# Nanobody substitutions against a RapZ C-terminal domain-containing protein

The target is a RapZ C-terminal domain-containing protein from Actinomycetota.

Target sequence: MQVSVMSFGFKHGVPADVDMVLDCRFLPNPHWVEELRPQTGKDEPVRDYVLGSDLAQGFLDGLDGLLDVLLPAFRAEGKAYLTVAFGCTGGRHRAVAISEEVARRLRDKGLQLGVSHRDVSRDP

Starting nanobody, numbered sequentially along the chain: QVQLQESGGGLVQPGGSLRLSCAASGFTISRNHMYWVRQAPEKGLEWVSVIVANSGTTYYADSVKGRFTVSRDNAKNTLYLQMNSLKPEDAAQYYCAKGFGTDSGLRFDVRGQGTQVTVSS

Predicted structure:
């Protein structure tokens, strides 16, 4: 089974043909911090801001537990491709930071997966 | 019970300095994004600074950058704002807050009663 993780902006439309969509708009929005606003979720300062709280870590830990159930079950079902999509308003900060961290955690468990950021280079 | 209490406000002359304190109880400041915000008469809340949960990285509004320093003392569970080179436009009620901004605005779980900073010649 080929796993993919992607990020998107809700204002640019929810992606079709994905297996899971998770809304990250409950997380700290770096837009409020002027220095972080022009950066992306691929930059360490934005990642630190988005992921640095217990709220973000609790979400990631809960998602790890869910994926520990879903990934083996879908593999046993014979699913060829599985895509997990993370959204925030613009798709530049929160969704990107979360997608990168989810991918890192899955790779640390031995998965090979692709990561794409659909809207990271689009205008705010 | 979760509470924040600001202190250290007062009257200063332009160019003067003040240090604000924010004592927290009922939660651990080092595990939360902690903010200083201010409100001038007939204006909305303006964010001033943030200290990021765990890492302690600090950020500032452009209007105060280089003049203000946010810090925390985790042993005392207390947040500080050192304000130097104060200007008349810095006069406001200052609040410390636990929370963060979302798409709906600056949303704080907890905010103190504030402390008044007045800058006059």
């Amino acid at each position: 089974m080929q796993v993919s993780v992607m990020s998107f902006g809700f204002k640019h439309g929810v992606p079709a043909d994905v297996d899971m969509v998770l809304d990250c708009r409950f997380l700290p929005n770096p837009h409020w911090v002027e220095e972080l606003r022009p950066q992306t979720g691929k930059d360490e300062p934005v990642r630190d801001y988005v992921l640095g709280s217990d709220l973000a870590q609790g979400f990631l830990d809960g998602l790890d537990g869910l994926l520990d159930v879903l990934l083996p079950a879908f593999r046993a079902e014979g699913k060829a491709y599985l895509t997990v999509a993370f959204g925030c308003t613009g798709g530049r900060h929160r969704a990107v930071a979360i997608s990168e961290e989810v991918a890192r955690r899955l790779r640390d468990k031995g998965l090979q997966l692709g990561v794409s950021h659909r809207d990271v280079s689009r205008d705010p | 019970q979760v509470q924040l209490q600001e202190s250290g406000g007062g009257l200063v002359q332009p160019g003067g300095s003040l240090r604000l304190s924010c004592a927290a109880s009922g939660f651990t400041i080092s595990r939360n994004h902690m903010y200083w915000v201010r409100q001038a008469p007939e204006k909305g809340l303006e964010w001033v600074s943030v200290i990021v949960a765990n890492s302690g990285t600090t950020y500032y509004a452009d209007s105060v950058k280089g003049r203000f320093t946010v810090s925390r003392d985790n042993a005392k569970n207390t947040l500080y704002l050192q304000m130097n080179s104060l200007k008349p436009e810095d006069a406001a009620q200052y609040y410390c807050a636990k929370g963060f901004g979302t798409d709906s605005g600056l949303r704080f779980d907890v905010r103190g009663q504030g402390t008044q900073v007045t800058v006059s010649s």

All structures and binding effects are predictions from computer-generated interfaces, and none is measured.

## 1. Binder positions 33, 59 and 101

In silico, valine in place of His33, asparagine in place of Tyr59 and tyrosine in place of Gly101 should greatly lower affinity relative to the starting nanobody, which remains the parent sequence.

In the parent, binder His33 rests against target Pro28 and Tyr49 and hydrogen-bonds to the latter's backbone. Binder Tyr59 covers target Val33, Glu35 and Leu36, while binder Gly101 forms a backbone hydrogen bond with target Asn29. The variant cannot be placed reliably on the target, so its contacts offer no explanation.

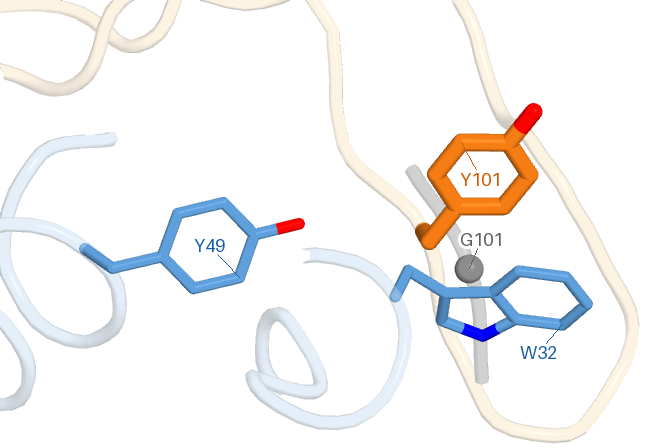
Tyrosine in place of binder Gly101, with the old residue gray, the new side chain orange and target Trp32 and Tyr49 blue. Each close-up shows one of several predicted models, with close polar atoms joined by dashes; a bond that most other predictions lack is treated as absent in the text.

## 2. Binder position 100

Proline in place of Phe100 registers as a predicted affinity gain, and this design becomes the parent sequence.

The CDR3 phenylalanine contacts target Leu27, Pro28 and Leu55. Proline keeps the last two, and binder Thr102 gains contact with target Phe26. Proline is nonpolar and restricts backbone motion, so it may hold the loop in a suitable shape while still covering this hydrophobic patch.

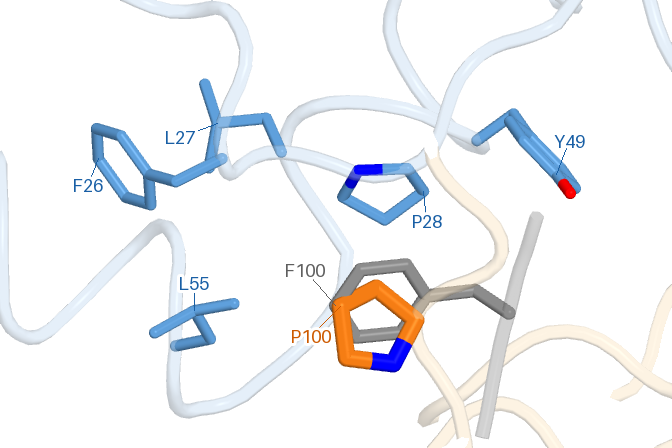
Proline in place of binder Phe100, with target Phe26, Leu27, Pro28 and Leu55.

## 3. Binder positions 31 and 105

The expected effect on affinity of glutamate in place of Arg31 and valine in place of Gly105 is strongly detrimental. The parent sequence stays.

In CDR1, Arg31 engages target Asp54 through packing, a backbone hydrogen bond and a salt bridge. Glutamate loses these and brings two negative charges together. Val105 gives up glycine's marginal contact with target Trp32, while binder Ala53 gains one with target Gly52. Charge repulsion is a likely cause, although the substitutions are not tested separately.

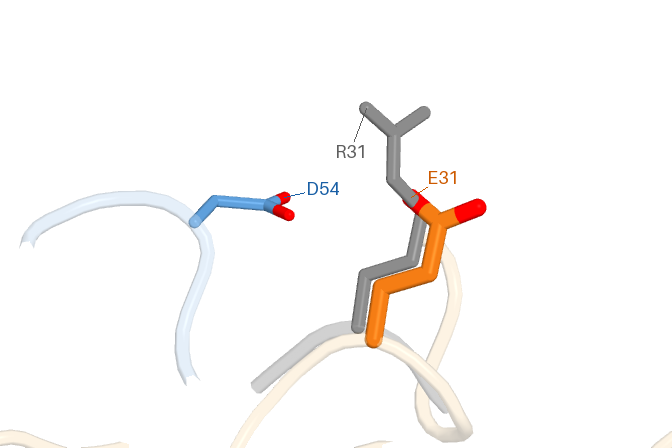
Glutamate in place of binder Arg31, with target Asp54.

## 4. Binder positions 53 and 107

Should the binder carry glycine in place of Ala53 and asparagine in place of Arg107, its affinity is predicted to rise. Both substitutions enter the parent sequence.

In CDR2, Ala53 lies against target Ser53, whereas glycine makes a backbone-to-backbone hydrogen bond with target Gly52. Binder His33 and Asn54 also settle against that target glycine, and Asn54 now bonds to it through its own backbone. Removing a methyl group may let the main chains fit more closely. Position 107 has no persistent target contact in either form, but an indirect contribution is possible.

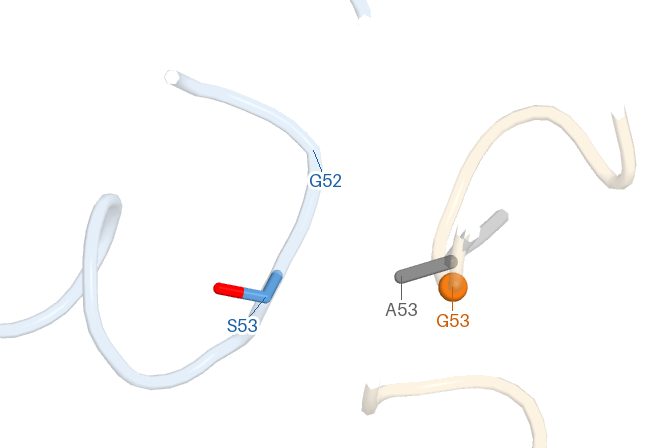
Glycine in place of binder Ala53, with target Gly52 and Ser53.

## 5. Binder positions 33, 52 and 106

The binder bearing asparagine in place of His33, leucine in place of Val52 and glycine in place of Leu106 is predicted to bind less well than the parent sequence, which is retained.

Asn33 keeps the hydrogen bond to the backbone of target Tyr49 but loses the ring's packing against target Pro28, Tyr49 and Gly52. Gly106 only grazes target Trp32, where leucine had packed. Leu52 preserves contact with target Asp48 and Tyr49, although binder Val50 loses its contact with that tyrosine. Reduced packing plausibly accounts for the decline.

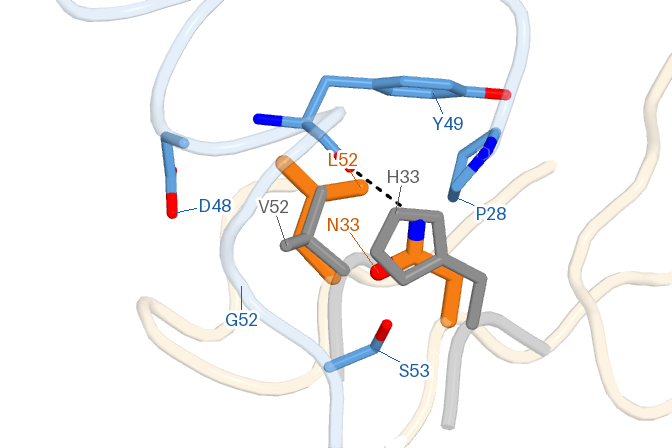
Asparagine in place of binder His33 and leucine in place of Val52, with target Pro28, Asp48, Tyr49 and Gly52.

## 6. Binder positions 59 and 101

Lysine in place of Tyr59, together with leucine in place of Gly101, strongly disfavors modelled binding. The parent sequence is unchanged.

No dependable arrangement of the complex emerges, so the fate of the backbone bond between binder position 101 and target Asn29 is unknown. A flexible, charged lysine may replace the aromatic ring poorly over target Val33 and Leu36, even with target Glu35 nearby, but this design cannot separate the two substitutions.

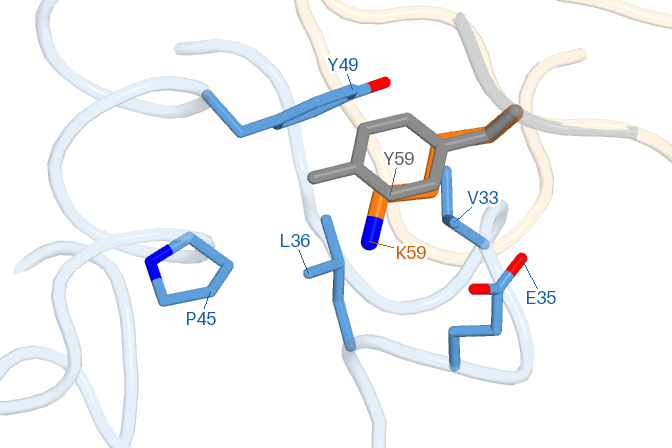
Lysine in place of binder Tyr59, laid onto the parent's pose, with target Val33, Glu35 and Leu36.

## 7. Binder positions 33, 102 and 105

In silico, isoleucine in place of His33, methionine in place of Thr102 and phenylalanine in place of Gly105 should lower affinity. None is carried forward.

Ile33 still meets target Pro28 and Tyr49, but it loses target Gly52 and cannot supply histidine's hydrogen bond. Met102 loses threonine's contacts with target Phe26 and Trp32, and the bond between binder Gly101 and target Asn29 disappears. Phe105, like glycine, merely brushes target Trp32. The added hydrophobic bulk appears to offer little in exchange for the lost hydrogen bonds.

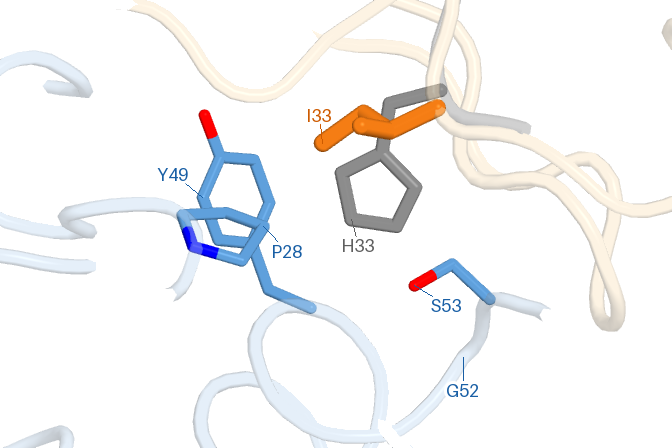
Isoleucine in place of binder His33, with target Pro28, Tyr49 and Gly52.

## 8. Binder positions 52, 103 and 106

Serine in place of Val52, asparagine in place of Asp103 and tryptophan in place of Leu106 register as a large predicted affinity loss. The parent sequence stands.

In CDR3, Asp103 hydrogen-bonds to target Asn29 and Thr89 and forms a salt bridge with target Arg94. Asparagine, similar in size but neutral, keeps none of these, suggesting that the charge matters. The small, polar Ser52 also loses valine's packing against target Asp48 and Tyr49. Trp106 maintains contact with target Trp32, making the other two substitutions the likelier causes.

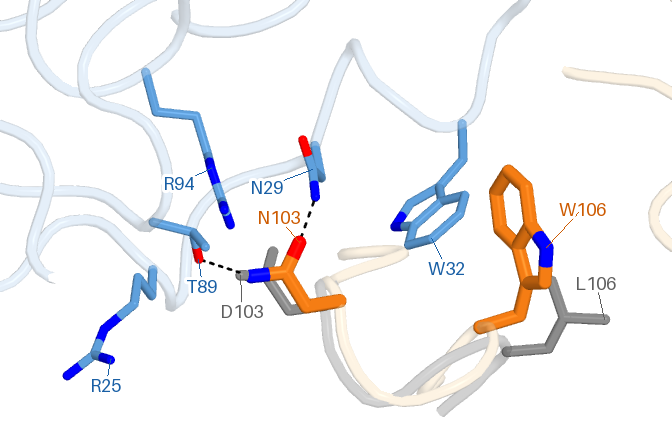
Asparagine in place of binder Asp103 and tryptophan in place of Leu106, with target Asn29, Trp32, Thr89 and Arg94.

## 9. Binder positions 59, 101 and 106

The computed effect on affinity of leucine in place of Tyr59, threonine in place of Gly101 and tyrosine in place of Leu106 is detrimental. The design is set aside.

Leu59 retains target Val33 and Leu36 but no longer reaches target Glu35. Tyr106 fails to keep leucine's contact with target Trp32. Thr101 preserves the backbone bond to target Asn29, so thinner packing at binder positions 59 and 106 is the more plausible explanation.

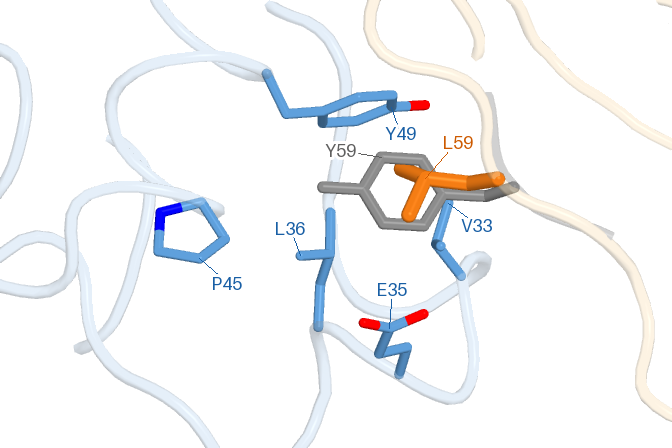
Leucine in place of binder Tyr59, with target Val33, Glu35 and Leu36.

## 10. Binder positions 54, 57 and 103

Should the binder carry glutamine in place of Asn54, asparagine in place of Thr57 and glutamine in place of Asp103, its affinity is expected to fall. The parent sequence is kept.

Gln54 and Asn57 reproduce the earlier contacts with target Gly52 and Asp48, respectively. Gln103 exchanges the polar network with target Asn29, Thr89 and Arg94 for contact with target Arg25 and a backbone hydrogen bond to target Trp32. Neighboring binder Thr102 also disengages from target Phe26 and Trp32. These changes again point to the missing carboxylate.

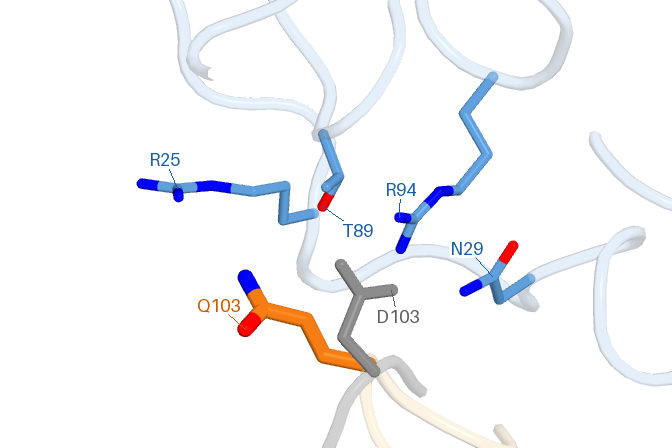
Glutamine in place of binder Asp103, with target Arg25, Asn29, Thr89 and Arg94.

## 11. Binder positions 50 and 52

The binder bearing leucine in place of Val50 and histidine in place of Val52 is predicted to bind far less well than the parent sequence. Neither substitution is adopted.

Both CDR2 valines sit against target Tyr49, and Val52 also meets target Asp48. Larger side chains may crowd this area, but the variant's placement is too uncertain to confirm that.

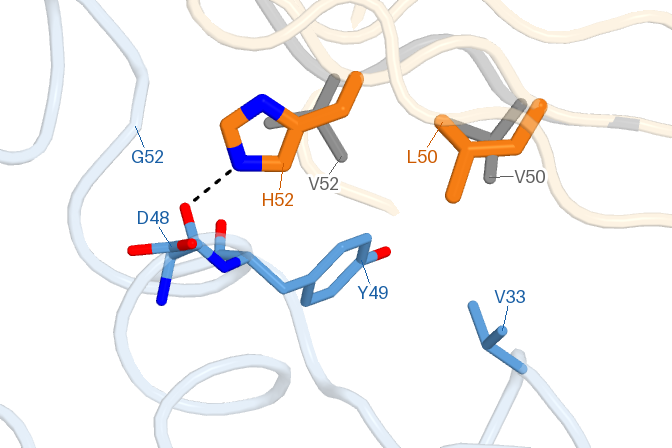
Histidine in place of binder Val52 and leucine in place of Val50, with target Val33, Asp48, Tyr49 and Gly52.

## 12. Binder positions 31, 57 and 100

Within the binding loops, tyrosine in place of Arg31, histidine in place of Thr57 and isoleucine in place of Pro100 together disfavor predicted binding. The parent sequence remains.

Each new residue keeps its predecessor's contacts: Tyr31 with target Asp54, His57 with target Asp48, and Ile100 with target Pro28 and Leu55. The contacts therefore do not explain the result. Loss of proline's rigidity would be consistent with design 2, but is not isolated here.

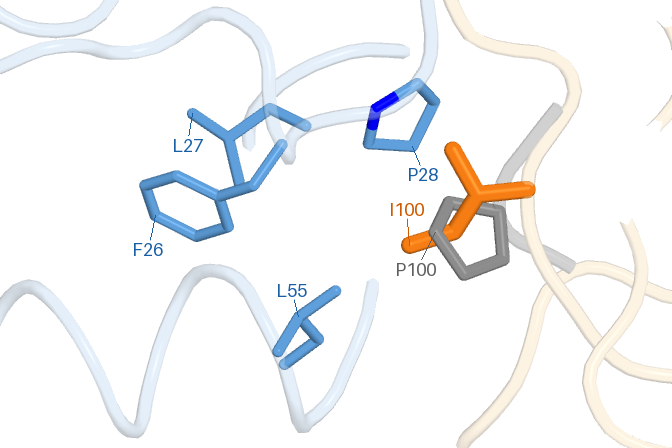
Isoleucine in place of binder Pro100, with target Phe26, Leu27, Pro28 and Leu55.

## 13. Binder positions 52, 54 and 101

In silico, isoleucine in place of Val52, arginine in place of Asn54 and leucine in place of Gly101 should raise affinity. All three join the parent sequence.

Ile52 keeps valine's branched shape and its contacts with target Asp48 and Tyr49. Arg54 retains the backbone bond and packing with target Gly52, and its longer side chain reaches target Gln57. Leu101 preserves the bond to target Asn29 while adding nonpolar contact with target Trp32. The gain plausibly comes from extending the interface without disturbing its hydrogen bonds. Leucine's acceptance here also suggests that Lys59 is the main liability in design 6.

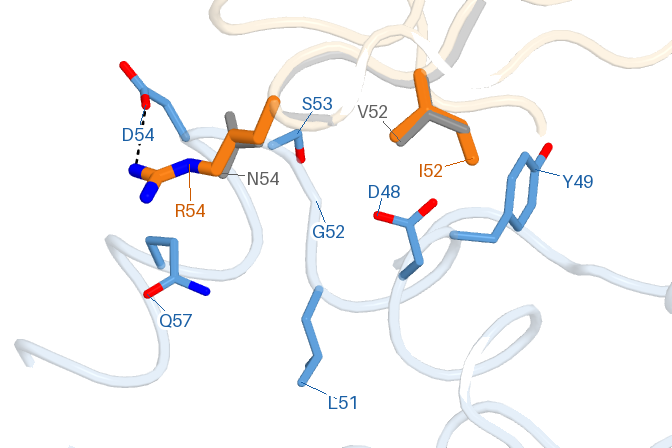
Arginine in place of binder Asn54 and isoleucine in place of Val52, with target Asp48, Tyr49, Gly52 and Gln57.

## 14. Binder positions 53 and 102

Histidine in place of Gly53 and methionine in place of Thr102 register as a steep drop in computed affinity. The parent sequence is retained.

Gly53 only lightly touches target Gly52 in this parent. Histidine hydrogen-bonds to that residue's backbone and presses against both it and target Ser53, while binder Arg31 loses its backbone bond to target Asp54. Met102 keeps the contacts with target Phe26 and Trp32, and binder Trp47 and Asp62 gain contacts with target Glu34. These mostly added contacts do not readily explain so large a loss, though bulk at position 53 may strain the fit.

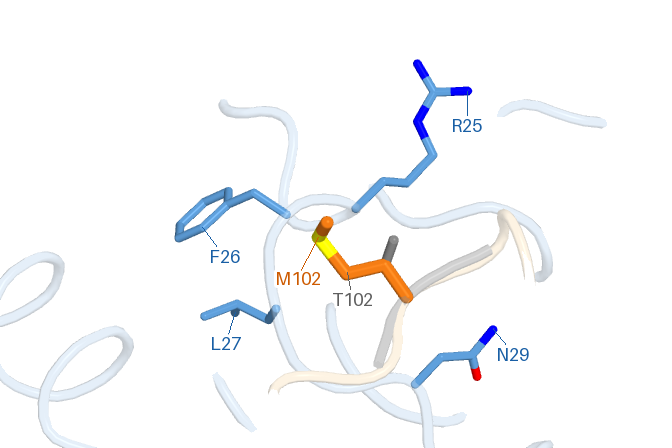
Methionine in place of binder Thr102, with target Arg25, Phe26, Leu27 and Asn29.

## 15. Binder positions 52, 54 and 103

The predicted effect on affinity of tryptophan in place of Ile52, tyrosine in place of Arg54 and tyrosine in place of Asp103 is severely detrimental. The design is not carried forward.

The variant has no reliable modelled position, so any explanation rests on the parent's contacts. Tryptophan may be too large beside target Asp48 and Tyr49, and Tyr103 cannot form the salt bridge with target Arg94. Whether Tyr54 still meets target Gly52 and Gln57 is unknown.

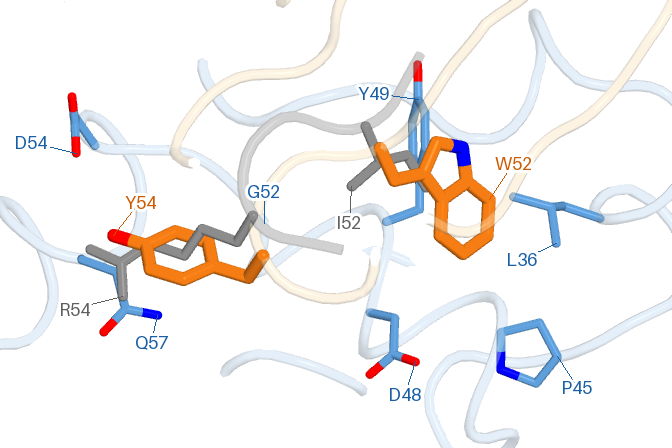
Tyrosine in place of binder Arg54 and tryptophan in place of Ile52, with target Asp48, Tyr49, Gly52 and Gln57.

## Final sequence and interface preferences

Design 13 is the best overall, with predicted binding far better than that of the starting nanobody and a confidently modelled interface. It carries Ile52, Gly53, Arg54, Pro100, Leu101 and Asn107.

Final sequence: QVQLQESGGGLVQPGGSLRLSCAASGFTISRNHMYWVRQAPEKGLEWVSVIIGRSGTTYYADSVKGRFTVSRDNAKNTLYLQMNSLKPEDAAQYYCAKGPLTDSGLNFDVRGQGTQVTVSS

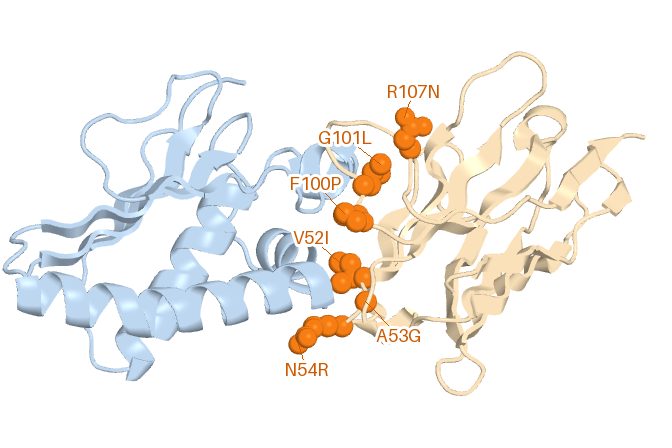
The final complex, with the target pale blue, the binder pale orange and side chains that differ from the start as orange spheres.

Around target Asp48, Tyr49 and Gly52, the predictions favor compact, branched nonpolar residues at binder positions 50 and 52, glycine at 53, and a histidine at 33 that both packs and hydrogen-bonds. Binder Tyr35 adds a hydrogen bond to target Tyr49, as binder Ser55 and Thr57 do to target Asp48. Binder Arg54 extends to target Gln57, binder Arg31 lies against target Asp54, and the ring of binder Tyr59 spans target Val33, Glu35 and Leu36.

In CDR3, the predictions favor proline at 100 against target Pro28 and Leu55, leucines at 101 and 106 against target Trp32, threonine at 102 beside target Phe26, and aspartate at 103 for target Asn29, Thr89 and Arg94. Only Pro100 is supported by a single substitution, so the other preferences are inferred from combined changes and contacts. On that evidence, the predictions argue against a negative charge at binder position 31, a neutral residue at 103, loss of the rings at 33 and 59, and bulky rings at 52 or 53.